The target is the dimerisation and phosphoacceptor domain-containing protein of a bacterial signal transduction histidine kinase, subgroup 3; the chain used here may be just one domain of it. Its site is a largely helical surface, edged by loops, that mixes nonpolar patches with charged side chains.

The target sequence is: MGAHFNVSLDLPHAGTIASRIVRFVETRSGSEGDGDGELVRIAEEIHDALVGCSMSGENPPEAEARELRERVAALARELVDRIEAVGAAHDRLGQHVRNLFECLELGEEGAEISLRAGEDPSSIQRPV

The starting design, an 87-residue minibinder, is: SSEEEIRELREAMRALFAQINILLILRRQLKRRMREAKRRAGREDRPEVREEIRELEKGLEELRDLMDELEELFDRVWRRLKRARAQ

Predicted starting complex, target first:
């Protein structure tokens, strides 16, 4: 039975996923030939937004949590648009994007948008 | 008790998240310094600048390894927390 987790319960996890996205993007885009840095900038903005929420046991008010979710989702959509535009799609990056959207309670969108970010559909539907 | 285990796991996750964030911020600073050093090397190729670049690369590698270790630990703690809440 699948219970949905709200953003306030998953903020530390979402923030850690954002950290992985930043590191992945920096490793692939900053090595050679990439002078733009837009993927890194957007990924860092996602991470900074999630770090801005307190981790010391305080959950943000529901309205603030909803606004954070919407902002992070918008940034993540922009990131995927840029991934496609520069040809940076990758299976691992797609997995991170899907996991981020799941933490935002947007799992349906996450399953679709992760394919645009490069997640290999054969790895998603592995037989038992 | 299950409630005590959940509280302890949440505290561990907060601590690991804070550590990972600090390391990521430091990583951004080191990468910024690396770009600046590479610009100087492009203008004037001096041994002291090359050595700075090498030292920054080593620091970034060590930071990556530590971050990988902390993120693996965070994942184990998170999976344990998820299981504890399902009970």
């Amino acid at each position: 039975m699948g219970a949905h987790f709200n953003v306030s319960l998953d903020l530390p996890h979402a923030g850690t996923i954002a950290s992985r996205i930043v590191r992945f993007v920096e490793t692939r885009s900053g090595s050679e030939g990439d002078g733009d840095g837009e993927l890194v900038r957007i990924a860092e903005e996602i991470h900074d937004a999630l770090v801005g929420c307190s981790m010391s046991g305080e959950n943000p008010p529901e309205a603030e949590a909803r606004e954070l979710r919407e902002r992070v989702a918008a940034l993540a959509r922009e990131l995927v648009d840029r991934i496609e535009a520069v040809g940076a799609a990758h299976d691992r990056l797609g997995q991170h994007v899907r996991n981020l959207f799941e933490c935002l309670e947007l799992g349906e969108e996450g399953a679709e948008i992760s394919l645009r970010a490069g997640e290999d559909p054969s790895s998603i539907q592995r037989p038992v | 008790s299950s409630e005590e285990e959940i509280r302890e796991l949440r505290e561990a996750m907060r601590a690991l998240f804070a550590q990972i964030n600090i390391l990521l911020i430091l990583r951004r600073q080191l990468k910024r310094r690396m770009r600046e050093a590479k610009r100087r090397a492009g203008r004037e190729d001096r041994p002291e600048v090359r050595e700075e670049i090498r030292e920054l690369e080593k620091g970034l590698e060590e930071l990556r390894d530590l971050m990988d270790e902390l993120e693996e630990l965070f994942d184990r703690v998170w999976r344990r927390l998820k299981r504890a809440r399902a009970q």

The binder meets the site with two helices. From the first, Phe17 rests on target Pro12 and Gly15, Leu24 lies against target Ser19, Val22 and His47, and Arg27, Arg28 and Lys31 reach acidic target residues. From the second, Glu71, Asp68 and Asp75 pair with the target's Arg20 and Arg23, while Phe74 and Trp78 cover target His13.

All structures and binding effects described here are computed, not measured. Every mutation is in the binder, and each variant is built on and compared with the running best, initially the starting design.

Incorporating p.Glu71Arg is predicted to reduce affinity sharply. Glu71, in the second helix, hydrogen bonds to target Ser19 and forms salt bridges with target Arg20 and Arg23. With arginine there, the binder cannot be placed reliably on the target. The likely cause is a positive charge set between two others, where a negative one used to sit. The starting design stays.

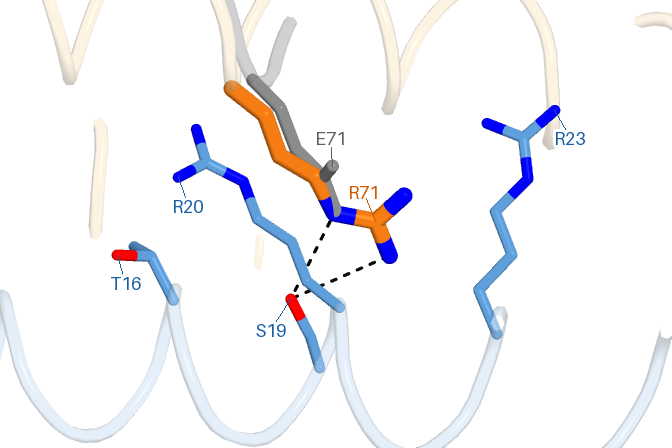
Binder p.Glu71Arg near target Ser19, Arg20 and Arg23, with the old side chain gray, the new one orange and target residues blue. Dashes in these pictures mark polar contacts in a single prediction; the text follows the consensus of the predictions, so the two can differ.

With p.Arg85Glu, the binder is likely on par with the running best. Arg85, at the end of the second helix, only grazes target Leu9, and glutamate makes no lasting contact. This charge reversal seems to matter little because it lies at the rim of the interface. It is not kept.

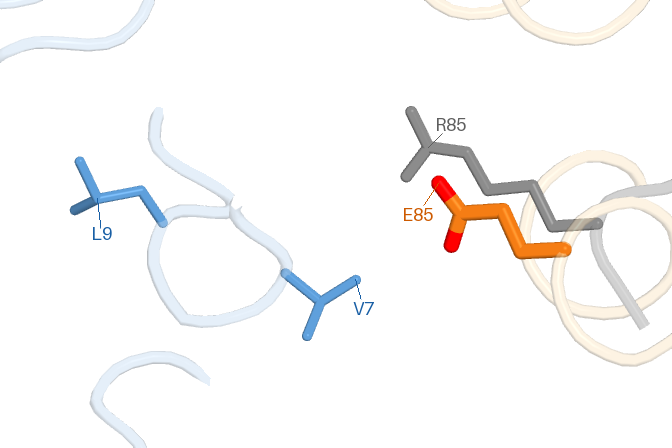
Binder p.Arg85Glu, with target Val7 and Leu9.

What p.Lys31Met does to predicted binding is improve it. Lys31, in the first helix, lies against target Glu26 and forms a salt bridge with it, whereas methionine just brushes that residue. These contacts do not explain the gain, although exposed salt bridges are often worth little and methionine suits a helix well. This variant becomes the running best.

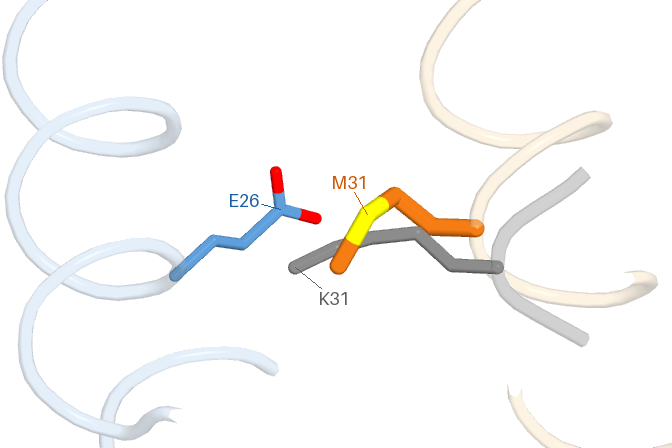
Binder p.Lys31Met beside target Glu26.

In the model, p.Arg64Leu renders the binder less sticky toward the target. In the running best, Arg64 of the second helix has only a glancing contact with target Arg23, yet the leucine variant has no dependable binding mode. A nonpolar side chain may be a poor neighbour for that charged group, but so faint a contact makes this uncertain. Arg64 stays.

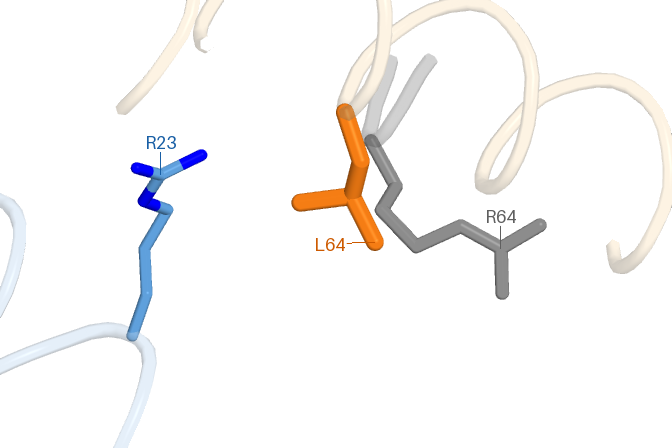
Binder p.Arg64Leu beside target Arg23.

For the p.Phe17Trp variant, binding to the target probably deteriorates. Phe17 nestles against target Pro12, Gly15 and Ser54, and with tryptophan the complex is no longer predicted with confidence. A glycine leaves room on a helix surface for a neighbouring ring, but the fused rings of tryptophan may be too wide for this space. The variant is dropped.

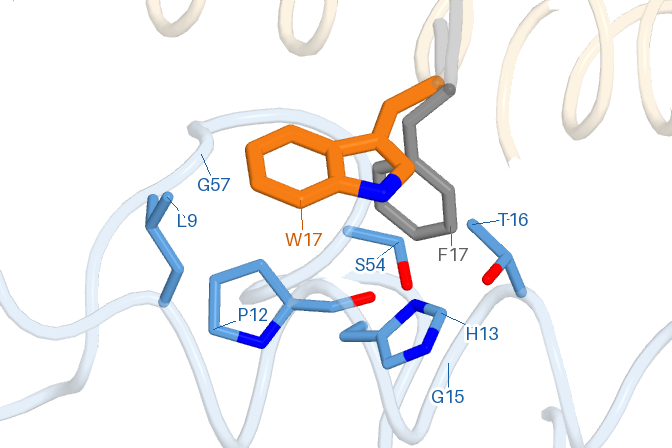
Binder p.Phe17Trp among target residues including Pro12, Gly15 and Ser54.

The p.Arg14Gln/p.Ile20Phe change seems, by prediction, to hurt. In the first helix, Arg14 has no persistent partner at this stage, and Ile20 lightly touches target Thr16 and Ser19. Gln14 skims target Gly57, while Phe20 presses on target Ser19. The binder shifts, its Glu71 settling against target Arg20 and its Phe17 leaving target Gly15. The added bulk at position 20 might lever it out of place, but the two effects cannot be separated. Neither mutation is kept.

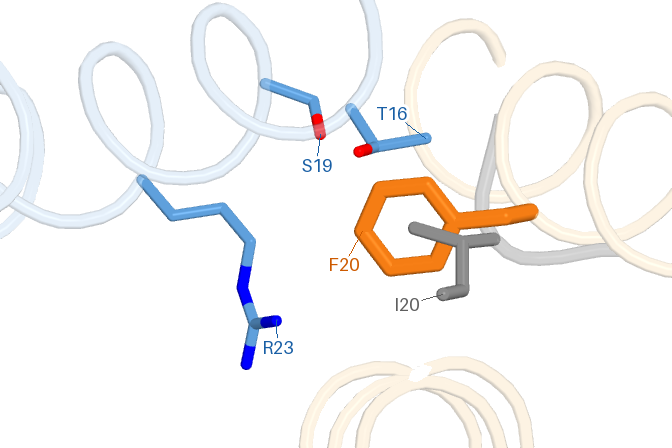
Binder p.Ile20Phe, with target Thr16, Ser19 and Arg23.

Incorporating p.Phe17Tyr is expected to boost affinity. Where phenylalanine meets target Pro12, Gly15 and Ser54, tyrosine lies against Gly15, Thr16, Ser54 and Met55 and hydrogen bonds to target His47, which binder Asn21 releases. Binder Arg14 and Ala18 also close onto target Met55, and binder Arg27 gains a hydrogen bond to target Thr27. Tyrosine plausibly succeeds by keeping the narrow ring and adding a polar tip that has a partner. This is the new running best.

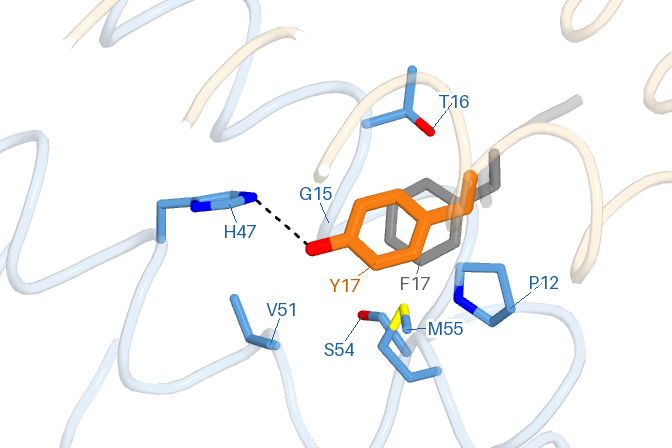
Binder p.Phe17Tyr among target Gly15, Thr16, His47, Ser54 and Met55.

With p.Arg28Val/p.Met67Ser, the binder is likely far poorer than the running best. Arg28, in the first helix, forms salt bridges with target Glu44 and Asp48 and hydrogen bonds to target His47. Met67, in the second, leans on target Arg23. The variant has no trustworthy placement. Both replacements are too short to be likely to keep these contacts, and both favor helices less, so either could be responsible. The pair is discarded.

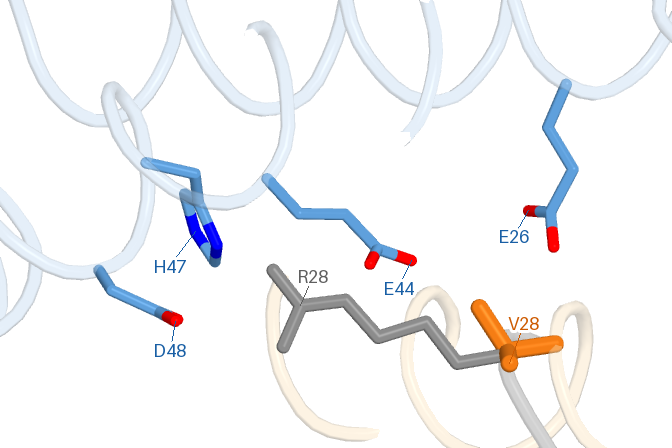
Binder p.Arg28Val, with target Glu26, Glu44, His47 and Asp48.

The computed effect of p.Arg7Ala on binding is to improve it. Position 7 lies early in the first helix, and neither arginine nor alanine holds a contact with the target, so the interface offers no explanation. Alanine may help indirectly by steadying the helix. The mutation joins Met31 and Tyr17 in the running best.

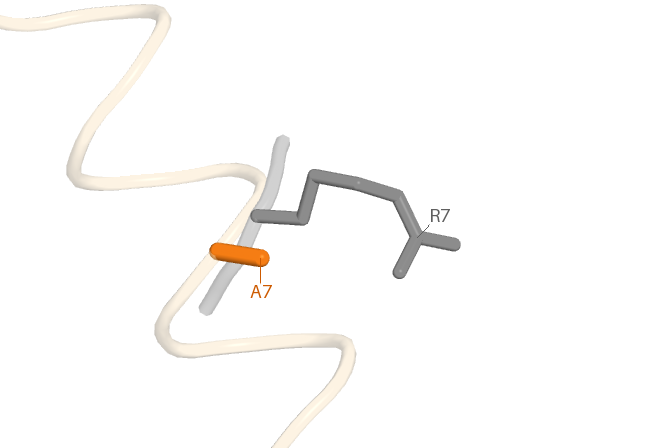
Binder p.Arg7Ala, with no target residue near enough to draw.

According to the prediction, p.Leu81Ile renders the binder much less sticky toward the target. Neither side chain at this second-helix position stays in touch with the target. Even so, binder Tyr17 and Phe74 both lose target Pro12, and binder Arg14 loses the hydrogen bond it now makes to the backbone of target Met55. Isoleucine branches close to the backbone and may disturb how the binder's helices fit together. Leu81 is retained.

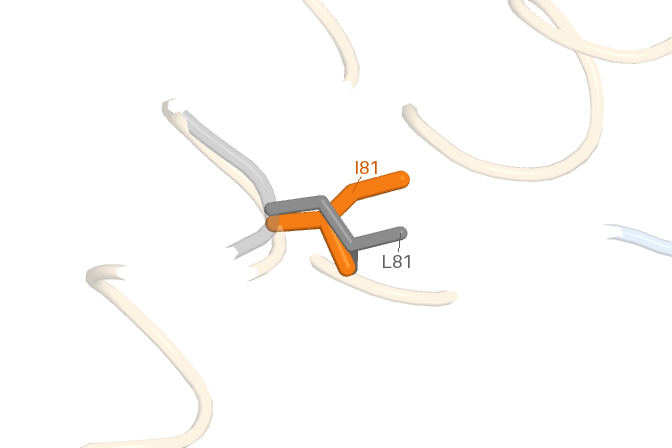
Binder p.Leu81Ile, with the old binder laid onto the new pose and no target residue near enough to draw.

For the p.Arg10Ile variant, binding probably deteriorates a great deal. Arg10, in the first helix, reaches out to target Leu9 in a loop, whereas isoleucine loses that contact and only grazes target Gly57. A long, flexible side chain may suit this edge better than a short, branched one, though the contacts hardly account for so large an effect. Arg10 stays.

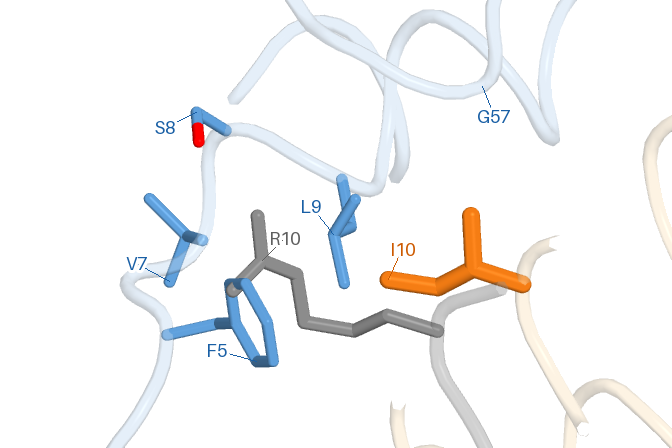
Binder p.Arg10Ile, with target residues including Leu9 and Gly57.

The p.Tyr17Phe change seems to hurt predicted binding badly. This reversion removes only the hydroxyl. The ring still touches target Pro12, Gly15, Thr16, Ser54 and Met55, and adds Val51, but the hydrogen bond to target His47 is gone. Binder Arg14 also lets go of target Met55 and Ser56. The hydroxyl appears to fix the ring in a position that helps its neighbours engage. Tyr17 is retained.

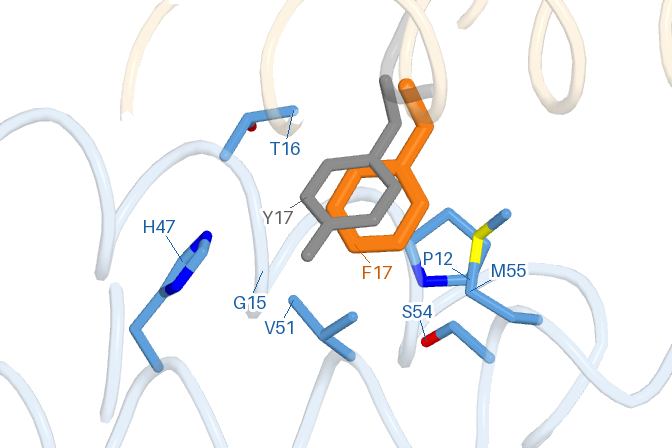
Binder p.Tyr17Phe, with target residues including His47, Val51 and Met55.

Incorporating p.Lys82Glu is not expected to alter affinity. Neither lysine nor glutamate at this position, late in the second helix, has a stable partner on the target, which presumably explains why either charge is tolerated. The running best is unchanged.

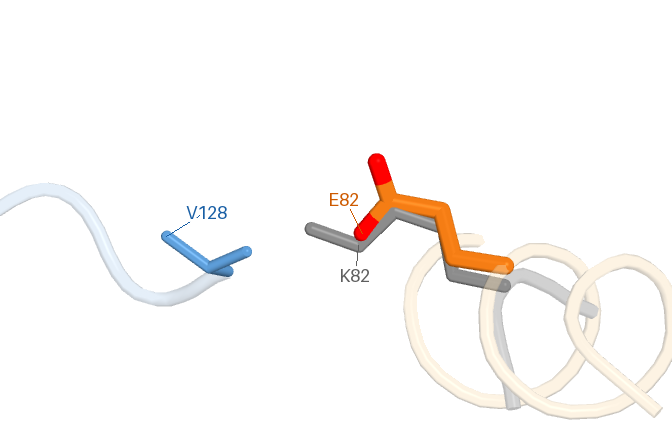
Binder p.Lys82Glu, with target Val128.

With p.Phe74Lys/p.Arg85Glu, the binder is likely much poorer than the running best. Phe74 covers target Pro12, His13 and Thr16, while Arg85 merely brushes target Asn6 and Leu9. No reliable complex emerges for the variant. Since p.Arg85Glu alone makes little difference in an earlier background, suspicion falls mainly on Lys74, which replaces a broad nonpolar face with a positive charge near target Arg20. Both mutations are dropped.

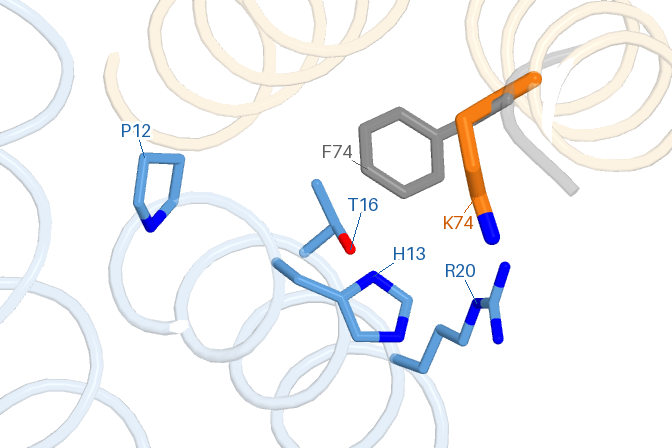
Binder p.Phe74Lys, with target Pro12, His13, Thr16 and Arg20.

What p.Arg14Tyr does to modelled binding is reduce it greatly. Arg14 runs along target Met55, Ser56 and Gly57 and hydrogen bonds to the Met55 backbone. Tyrosine instead bonds to the backbone of target Ser8 and rests on target Pro12 and Gly57. Binder Tyr17 trades its bond to target His47 for one to Ser54, and binder Ala18 leaves target Met55. Binder Asn21 and Glu71 gain hydrogen bonds, but these apparently cannot make up for the loosened hold around target Met55. Arg14 stays.

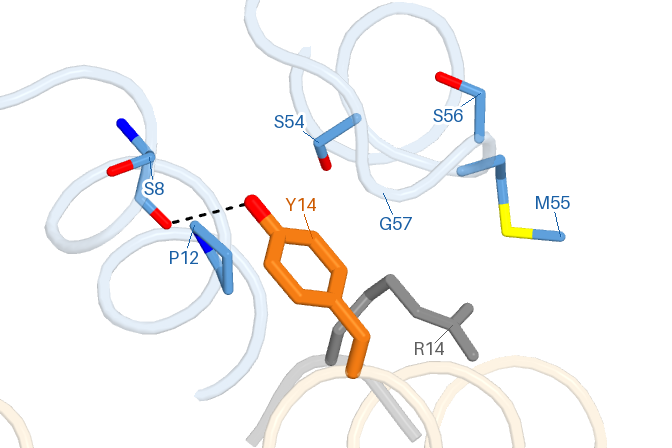
Binder p.Arg14Tyr, with target residues including Ser8, Pro12, Met55 and Gly57.

In the model, p.Arg64Asp/p.Glu71Asn renders the binder stickier toward the target. Where Arg64 scarcely reaches target Arg23, Asp64 lies against it, with a salt bridge and a hydrogen bond involving the backbone. Asn71 gives up the salt bridges of Glu71 to target Arg20 and Arg23, but stays against Arg20 and hydrogen bonds to it. Binder Arg28 also gains contact with target Glu26.

A reasonable reading is that position 64 now complements the target's charge, as leucine cannot, while position 71 tolerates a neutral polar group far better than a positive one. Neither mutation is tested alone, so the credit belongs to the pair, and both enter the running best.

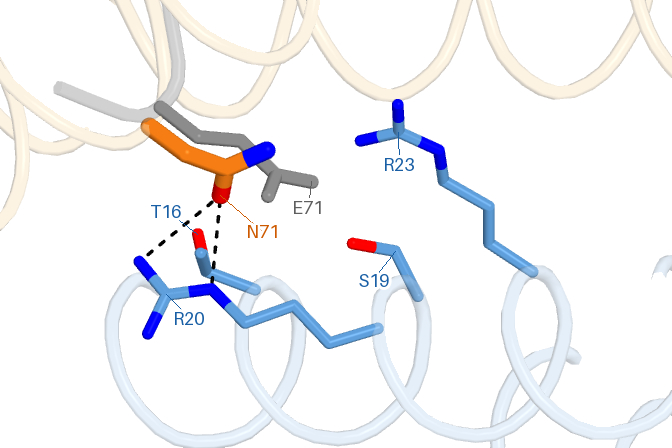
Binder p.Glu71Asn, with target Thr16, Ser19, Arg20 and Arg23.

For the p.Met13Arg variant, binding probably deteriorates severely. Met13, in the first helix, lies on target Pro12 and His13. Arginine leaves them for a salt bridge with target Asp10 and a hydrogen bond to the backbone of target Gly57, and binder Arg14 loses its hold on target Met55. Binder Asn21 and Leu24 pick up target His47, and binder Arg28 exchanges target Glu26 for Asp48. The new contacts seem a poor return for uncovering the nonpolar patch. Met13 is retained.

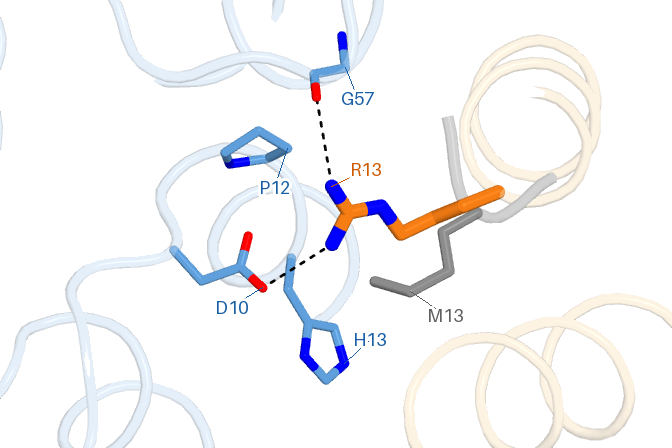
Binder p.Met13Arg, with target Asp10, Pro12, His13 and Gly57.

The p.Arg27Phe change seems to hurt in the prediction. Arg27, in the first helix, lies against target Arg23 despite their like charges and hydrogen bonds to target Thr27. Phenylalanine removes the repulsion and touches target Arg23 and Glu26, but cannot make that bond. Binder Arg10 and Arg35 gain salt bridges to target Glu58 and Glu26, yet binder Met13 loses target Pro12, Tyr17 loses target Gly15, and Asn71 loses its bond to target Arg20. Those losses may outweigh the relief, and Arg27 stays.

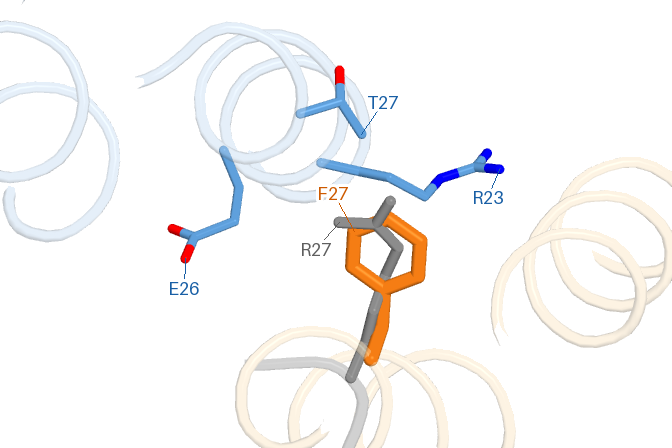
Binder p.Arg27Phe, with target Arg23, Glu26 and Thr27.

Incorporating p.Tyr17Phe, now alongside Asp64 and Asn71, is predicted to reduce affinity. The ring loses target His47 and Met55 while gaining Val51, and binder Arg14 again releases target Met55 and Ser56. Binder Asn21 takes over the hydrogen bond to target His47, apparently without replacing what tyrosine provides. The drop is smaller than before, but the repeated preference supports a role for the hydroxyl. Tyr17 stays.

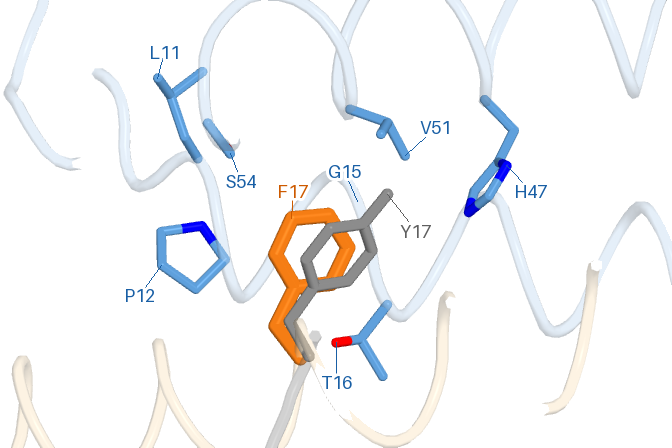
Binder p.Tyr17Phe, with target residues including Pro12, Gly15, His47 and Val51.

The best design overall carries p.Arg7Ala/p.Phe17Tyr/p.Lys31Met/p.Arg64Asp/p.Glu71Asn. It is predicted to bind far better than the starting design, and its interface is modelled with confidence.

Its sequence is: SSEEEIAELREAMRALYAQINILLILRRQLMRRMREAKRRAGREDRPEVREEIRELEKGLEELDDLMDELNELFDRVWRRLKRARAQ

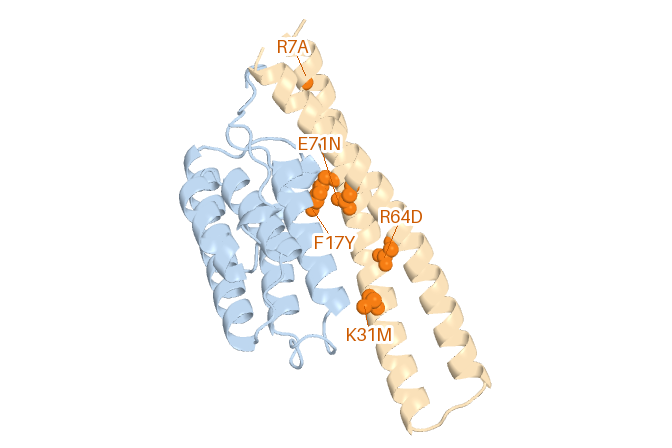
The whole final complex, with the target pale blue, the binder pale orange and the side chains that differ from the start as orange spheres.

For this target, the predictions favor a binder that covers the patch around target Pro12, His13 and Thr16 with nonpolar side chains, here Met13 and Phe74, with Trp78 alongside. Binder position 17 is best served by tyrosine, its ring over target Gly15 and its hydroxyl reaching target His47. Next to it, binder Arg14 and Ala18 hold the target around Met55, and binder Arg10 reaches the neighbouring loop, pairing with target Asp10 in the final model.

Opposite target Arg20 and Arg23, the predictions favor acidic or neutral polar groups: binder Asp64 together with Asn71, supported by Asp68 and Asp75, with Leu24 and Met67 lying against target Arg23. Toward the target's acidic side, they favor keeping binder Arg27 for target Thr27 and Arg28 for target Glu44, while position 31 does better with methionine than lysine. Away from the contact surface, alanine is preferred at binder position 7 and leucine at 81, and positions 82 and 85 tolerate either charge.

The predictions disfavor a positive charge at binder position 13 or 71, and probably at 74. They also weigh against tryptophan at 17, the aromatic rings tried at 14 and 27, leucine at 64, isoleucine at 10 or 81, and shortening 28 and 67 together. A new salt bridge or hydrogen bond is unlikely to pay if it loosens the binder's fit around target Pro12 and Met55.